The target is an archaeal GRAM domain-containing protein, shown here with a sequence that may be one domain of it: MKVKKSEIEAITKEKVIRLTPRPSPVSVRRPRIRLGIIAITWSKIFIFPSSFFGKIHLNKAFWFSREDIEEVHMRPDIFRAGLTKMKYKIIFKLKNGNIVTISGLTSDGVLFIRKWLKIGEK

The starting design was a 65-residue minibinder: RRRAPDARVEYEGGELVLIIRLGGEGYEAYERAMREKISRMSPEERARVEADPLYEMEFWRRYLQ

Predicted starting complex, target first:
């Protein structure tokens, strides 16, 4: 099942500038999320949980803003090493102690998030 | 007294890690130093560093040890 960008923007209340085409592996400690659609707006990253059957739970979005982030770690995602393309994971350590991990990112996805983070610097 | 830069590349458990602490001044200094190193590269190597996060991290690992 595919979710339209307009349906997501009705929830984010902001234009979505990057959206994953399929559910991505994630790890959010509170609430517990293991799979989801990732939408990035100018100010926030949203994770919409996905079920094991691919249903997207638009009403259960978890989100955080750039200002919620204390520290970011970016590293190779070695569990994808059998593929021809390098993949990455990004770990967001939030100021409230929550930890959010996005896995399976392409180089393009990592570079986009690095640029997104720089918008909040200064 | 020195503390770790606000943006850096470290080698942890056999893997490279780019670490960014937001809200500091060290990230801009890291980017400036990175830009200076890139300016001395061939156009081909520069393009690779700018497009490939792993290659960028390997580059800094070699020069930060």
């Amino acid at each position: 099942m595919k979710v339209k960008k307009s349906e997501i923007e009705a929830i984010t209340k902001e234009k979505v500038i990057r959206l994953t085409p399929r559910p991505s592996p994630v790890s959010v400690r509170r609430p517990r999320i293991r799979l989801g659609i990732i939408a990035i707006t100018w100010s926030k990253i949203f994770i919409f949980p996905s079920s094991f059957f691919g249903k997207i739970h638009l009403n259960k979005a978890f989100w955080f803003s750039r200002e919620d982030i204390e520290e970011v770690h970016m590293r190779p995602d070695i569990f994808r090493a059998g593929l021809t393309k390098m993949k990455y994971k990004i770990i967001f350590k939030l100021k409230n102690g929550n930890i959010v991990t996005i896995s399976g990112l392409t180089s393009d996805g990592v570079l986009f998030i690095r640029k997104w983070l720089k918008i909040g610097e200064k | 007294r020195r503390r770790a830069p606000d943006a850096r590349v470290e080698y942890e458990g056999g893997e490279l890690v780019l670490i960014i602490r937001l809200g500091g001044e060290g990230y801009e200094a890291y980017e400036r130093a990175m830009r200076e190193k890139i300016s001395r590269m061939s156009p081909e190597e520069r393009a690779r560093v700018e497009a490939d996060p792993l290659y960028e991290m390997e580059f800094w690992r070699r020069y930060l040890q």

Nothing here was measured: the structures were predicted, and every statement about binding was inferred from them.

The first mutant changed I to L at binder position 20 and L to R at position 54. Predicted affinity fell. In strand 2, L20 kept the backbone hydrogen bond to target V72 and added packing on M74. In helix 3, R54 lay against target M86, giving up the packing and backbone hydrogen bond that L54 had made with Y88. With contacts both gained and lost, neither change could be singled out, and the start remained the working design.

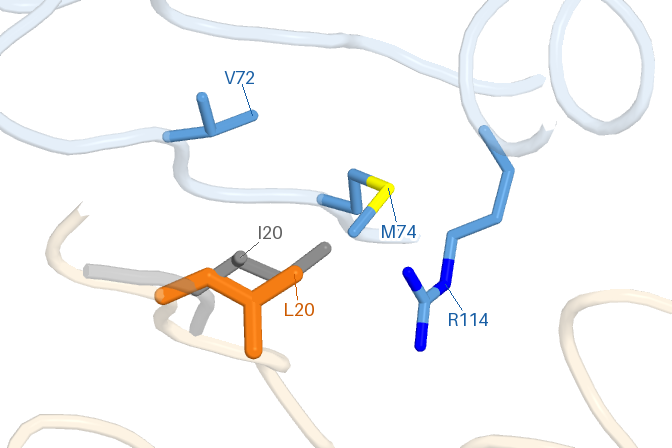
I to L at position 20 beside target V72, M74 and R114, with the old side chain gray, the new one orange and target residues blue. In every panel, a dashed line is a polar contact in that particular model; the discussion ignores those that don't recur across predictions.

Changing D to F at position 52 and L to I at 54 sharply reduced predicted binding. The mutant could not be placed reliably on the target. Binder D52, in a loop, had only grazed target Y88, while L54 had packed against it. An exposed phenylalanine or a beta-branched residue in helix 3 may have disturbed this corner.

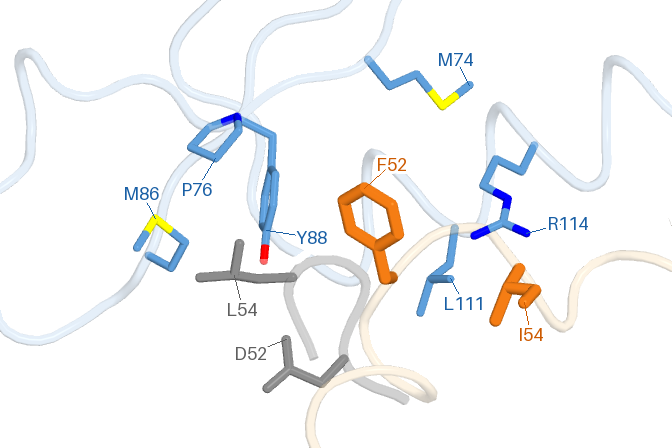
D to F at 52 and L to I at 54, overlaid on the earlier pose near target M74, P76, M86 and Y88.

With A to S at position 51 and W to A at 60, the modelled interface improved greatly, and this became the working design. The contacts hardly explained it. Position 51, ending helix 2, brushed target S107 and L111 both before and after, and position 60 in helix 3 had no steady contact either way. Binder Y27 did gain a hydrogen bond to target R114, so removing the tryptophan might have let the helices settle differently, but neither change was tested alone.

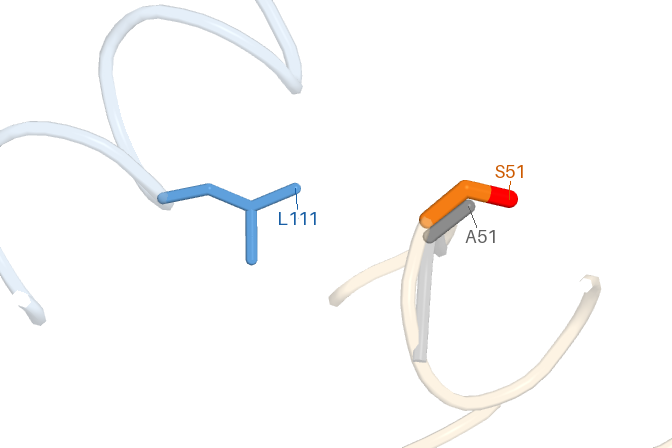
A to S at position 51, next to target L111.

E to K at position 28 left predicted binding essentially unchanged and was not kept. This helix 1 glutamate had made no steady contact, and the lysine only skimmed target E121 and K122, which probably explained why reversing the charge mattered so little.

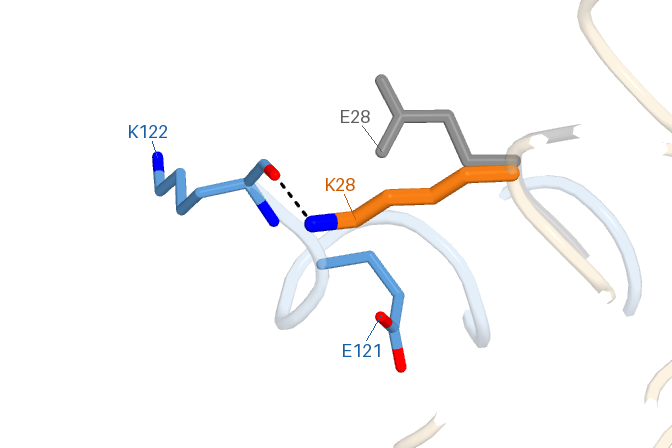
E to K at position 28, with target E121 and K122.

Next came L to R at position 54 alone. The calculation favored it, and it joined the working design. Locally this was puzzling, since the arginine traded leucine's packing and backbone hydrogen bond with target Y88 for a glancing touch. The gains lay elsewhere: binder R8 formed a salt bridge with target E71, and binder I20 and L22 packed on V72, although a few other contacts dropped out. The result cast suspicion on L20 in the first mutant, though the background had since changed.

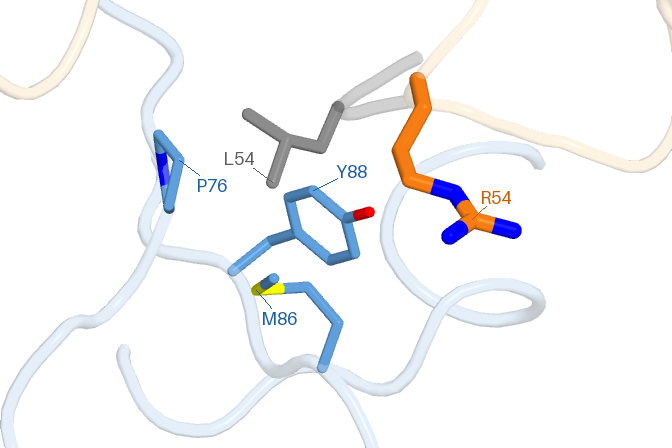
L to R at position 54, near target P76, M86 and Y88.

When L was changed to E at position 18, predicted affinity fell steeply. This strand 2 residue kept its backbone hydrogen bond to target M74, but exchanged packing on that methionine for a salt bridge with R114. The binder's R8 salt bridge and its packing on target V72 also disappeared. Burying a carboxylate costs it its water, and the new ion pair apparently could not repay that and the lost hydrophobic contact.

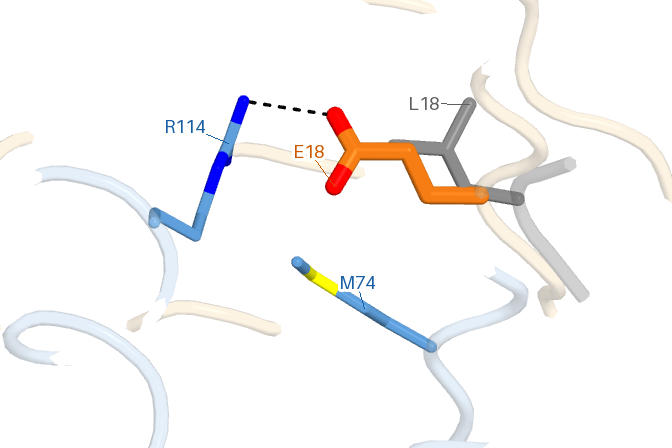
L to E at position 18, with target M74 and R114.

A mutant with I to Q at position 19 and Y to N at 27 was expected to be a much weaker binder. No dependable complex emerged. Binder I19 had lain across target E71 and H73, while Y27 in helix 1 had hydrogen bonded to R114 and E121 and packed on the latter. Both replacements were more polar, so lost packing at either site was a plausible cause.

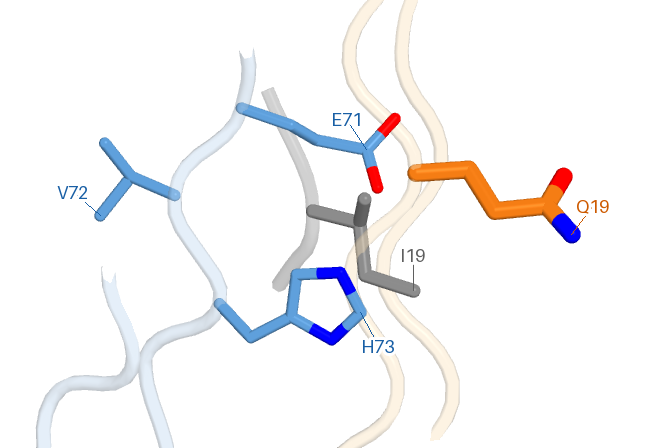
I to Q at position 19, superimposed on the earlier pose beside target E71, V72 and H73.

P to A at position 53 reduced predicted binding. The proline, at the start of helix 3, had nestled among target Y88, S107, V110 and L111. Alanine gained a backbone hydrogen bond to S107 but no longer reached V110, and binder I20 lost its packing on target V72. The rigid ring seemed to fill this largely hydrophobic hollow better than a methyl group.

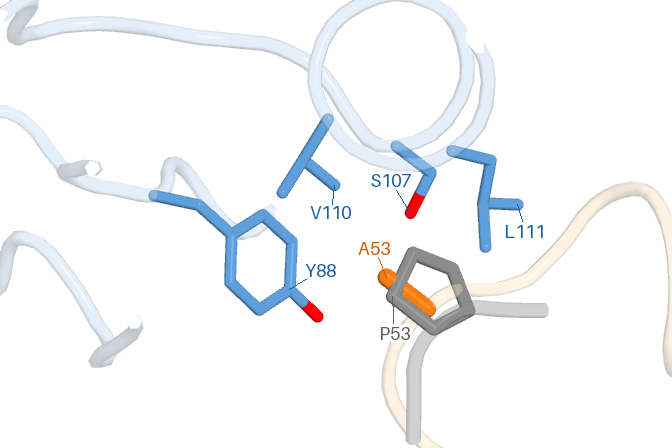
P to A at position 53, among target Y88, S107, V110 and L111.

The calculation strongly disfavored R to Y at position 8 combined with M to W at 34. In strand 1, tyrosine could not replace the arginine's salt bridge to target E71. In helix 1, tryptophan stayed as marginal to target R114 as methionine had been. Binder I20 and L22 also came off target V72. Either the lost charge or crowding by the tryptophan could have been responsible.

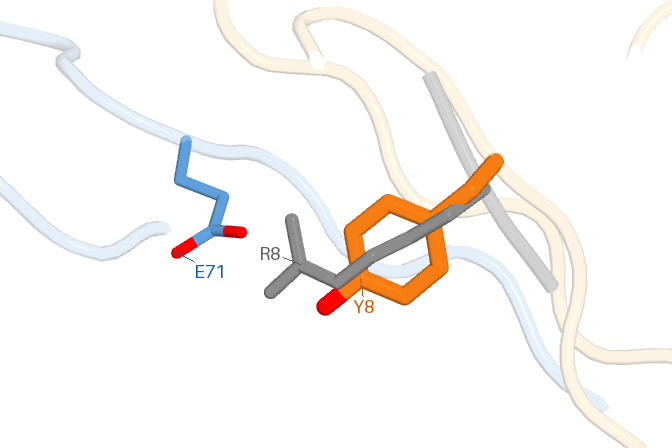
R to Y at position 8, beside target E71.

Predicted affinity rose with L to M at position 18 and Y to I at 27, and both entered the working design. Binder M18 retained the backbone bond and packing with target M74 and also reached R114. I27 gave up the tyrosine's side-chain hydrogen bonds but packed along target R114, L117, K118 and E121, and both it and binder G26 made backbone hydrogen bonds to E121. Binder L22 shifted from target V72 to E70 and E71, and the R8 salt bridge was lost. The long charged side chains of this target helix have nonpolar stems, which may have suited an aliphatic partner, though the two changes were not separated.

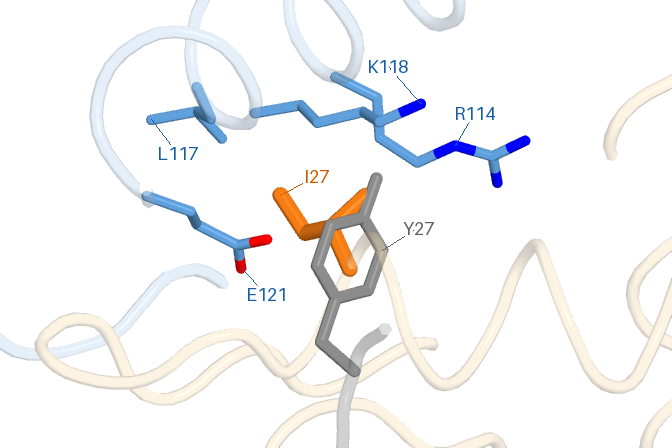
Y to I at position 27 against target R114, L117, K118 and E121, with the old binder overlaid on the new pose.

After R to Q at position 21, the modelled interface deteriorated badly. The strand 2 arginine had only loosely approached target E70 and E71, whereas glutamine hydrogen bonded to E71 and packed on it. However, binder L22 lost its packing on both glutamates, and G26 lost its bond to target E121. A positive charge near this acidic pair may have helped even without close contact.

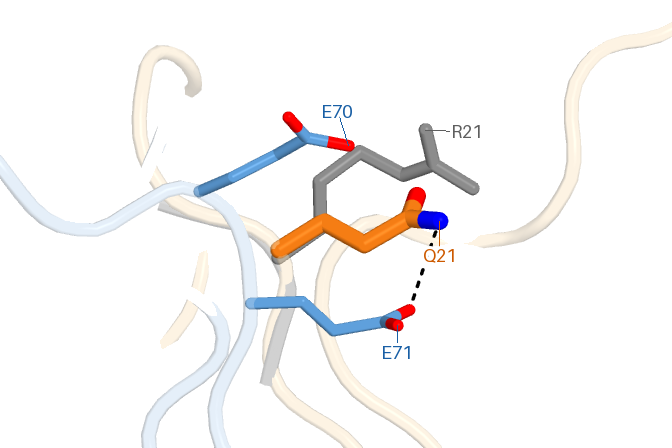
R to Q at position 21, with target E70 and E71.

I to R at position 19, together with E to F at 56, gave a large fall in predicted affinity. Binder R19 still touched target H73 but left E71 and brought its charge close to R75. In helix 3, F56 packed on target R114 where glutamate had formed a salt bridge. Packing by binder V17, M18 and I20 also thinned, although the R8 salt bridge returned. Both changes plausibly worsened the charge match.

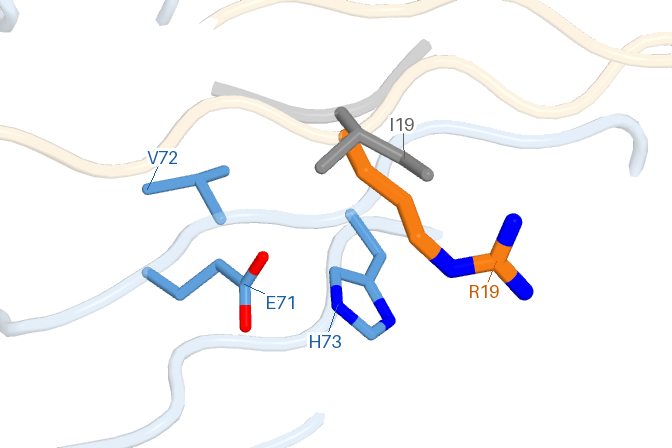
I to R at position 19, beside target E71, V72 and H73.

Predicted binding was greatly reduced by E to D at position 28 with P to R at 53. The mutant had no convincing docked position. In the working design, binder E28 had by now acquired packing and a salt bridge with target K118, plus a backbone hydrogen bond to E121. P53 had occupied the hollow by target Y88 and L111, a seemingly awkward place for a long, charged side chain.

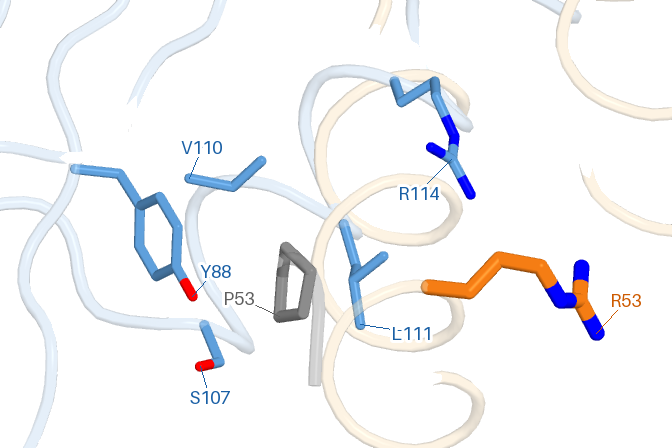
P to R at position 53, laid over the earlier pose among target Y88, S107, V110, L111 and R114.

E to D at position 28 was then tried alone, and predicted affinity held about steady. Aspartate preserved the glutamate's contacts with target K118 and E121. It was not adopted, but it pointed to R53 as the likely problem in the preceding mutant.

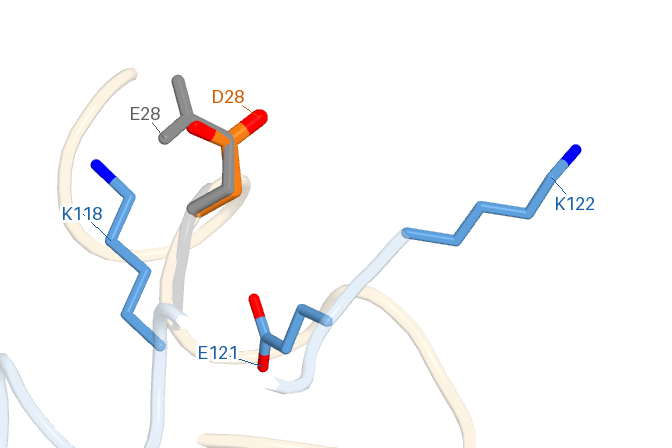
E to D at position 28, near target K118, E121 and K122.

Changing L to M at position 16 and Y to Q at 30 produced what was expected to be a far weaker binder, with no trustworthy pose. Binder L16 in strand 2 had only skirted target M74, R75 and P76, and Y30 in helix 1 had just reached R114. Such light contacts did not explain the result; these residues may instead have supported the binder's own fold.

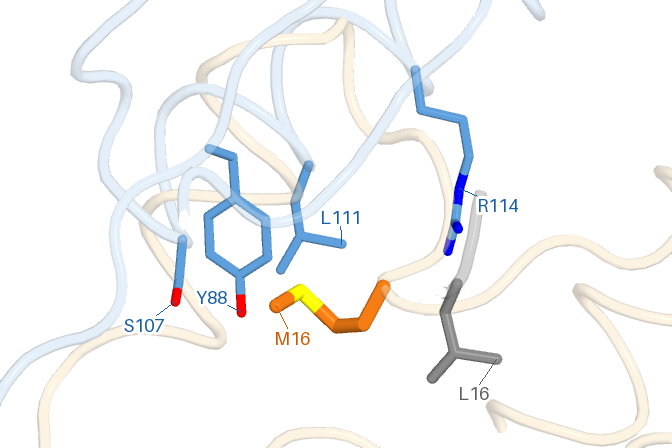
L to M at position 16, placed on the earlier pose with target Y88, S107, L111 and R114.

The calculation was indifferent to I to L at position 27 plus E to D at 31, so the working design stood. Binder L27 kept its contacts with target L117, K118 and E121 but lost R114. D31, a turn further along helix 1, kept the salt bridges to target R114 and K118 while losing packing on K118. Preserving each side chain's character appeared to be enough.

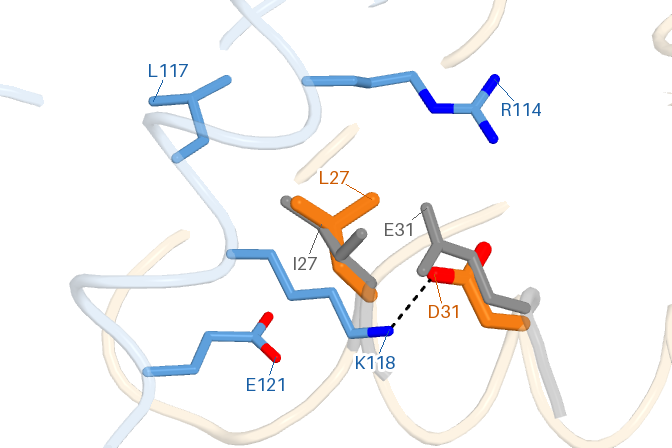
I to L at 27 and E to D at 31, facing target R114, L117, K118 and E121.

With E to S at position 15 and Y to H at 30, predicted affinity dropped sharply. The binding mode became uncertain. Binder E15 in strand 2 had packed on target I78, which serine might have been too short to reach. Y30 was again replaced in a mutant that lost its pose, suggesting a structural role, though it was never changed alone.

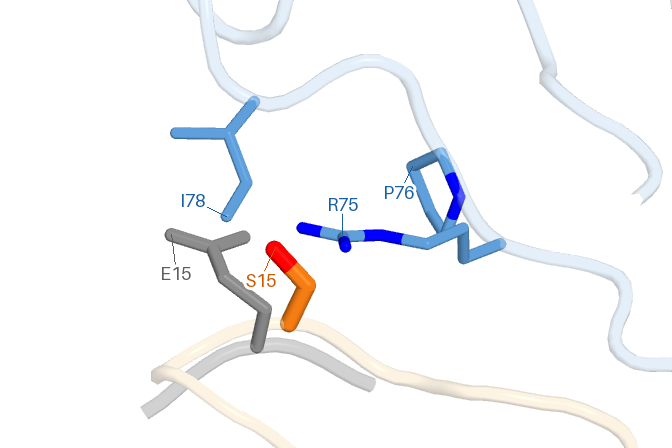
E to S at position 15, overlaid on the earlier pose near target R75, P76 and I78.

The best design overall carried L to M at 18, Y to I at 27, A to S at 51, L to R at 54 and W to A at 60. It was expected to be a much stronger binder than the start, and its interface was modelled with confidence. In it, binder R54 packed on target P76, M86 and Y88 and made a backbone hydrogen bond to Y88.

Its sequence was: RRRAPDARVEYEGGELVMIIRLGGEGIEAYERAMREKISRMSPEERARVESDPRYEMEFARRYLQ

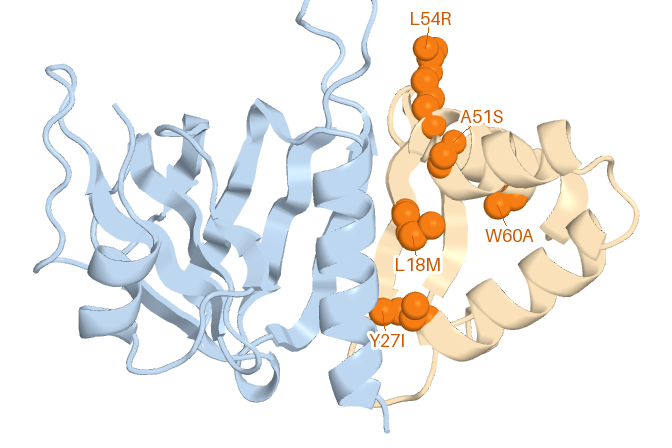
The final complex, with the target pale blue, the binder pale orange and side chains differing from the start as orange spheres.

The predictions favored a binder that paired with the target's exposed strand edge, with backbone hydrogen bonds from binder positions 18, 20 and 22 to target M74, V72 and E70. Side chains here were best kept hydrophobic: methionine or leucine at 18, and isoleucine at 19 and 20. Arginine was preferred to glutamine at 21, near the target's glutamates.

Against the target helix, the calculation favored isoleucine or leucine at binder position 27, with acidic residues at 31 and 56 to meet target K118 and R114. Position 28 was tolerant. Proline at 53 best suited the hollow formed by target Y88, V110 and L111, and arginine was preferred to leucine beside it at 54. Serine at 51 and alanine at 60 were favored as a pair.

The clearest things to avoid, by these predictions, were a charge at binder position 18, a neutral glutamine at 21 and the loss of proline at 53. Evidence from paired changes also argued against polar or positive residues at 19 and against replacing Y30. A new salt bridge or hydrogen bond was no guarantee of higher predicted affinity when it came at the expense of packing.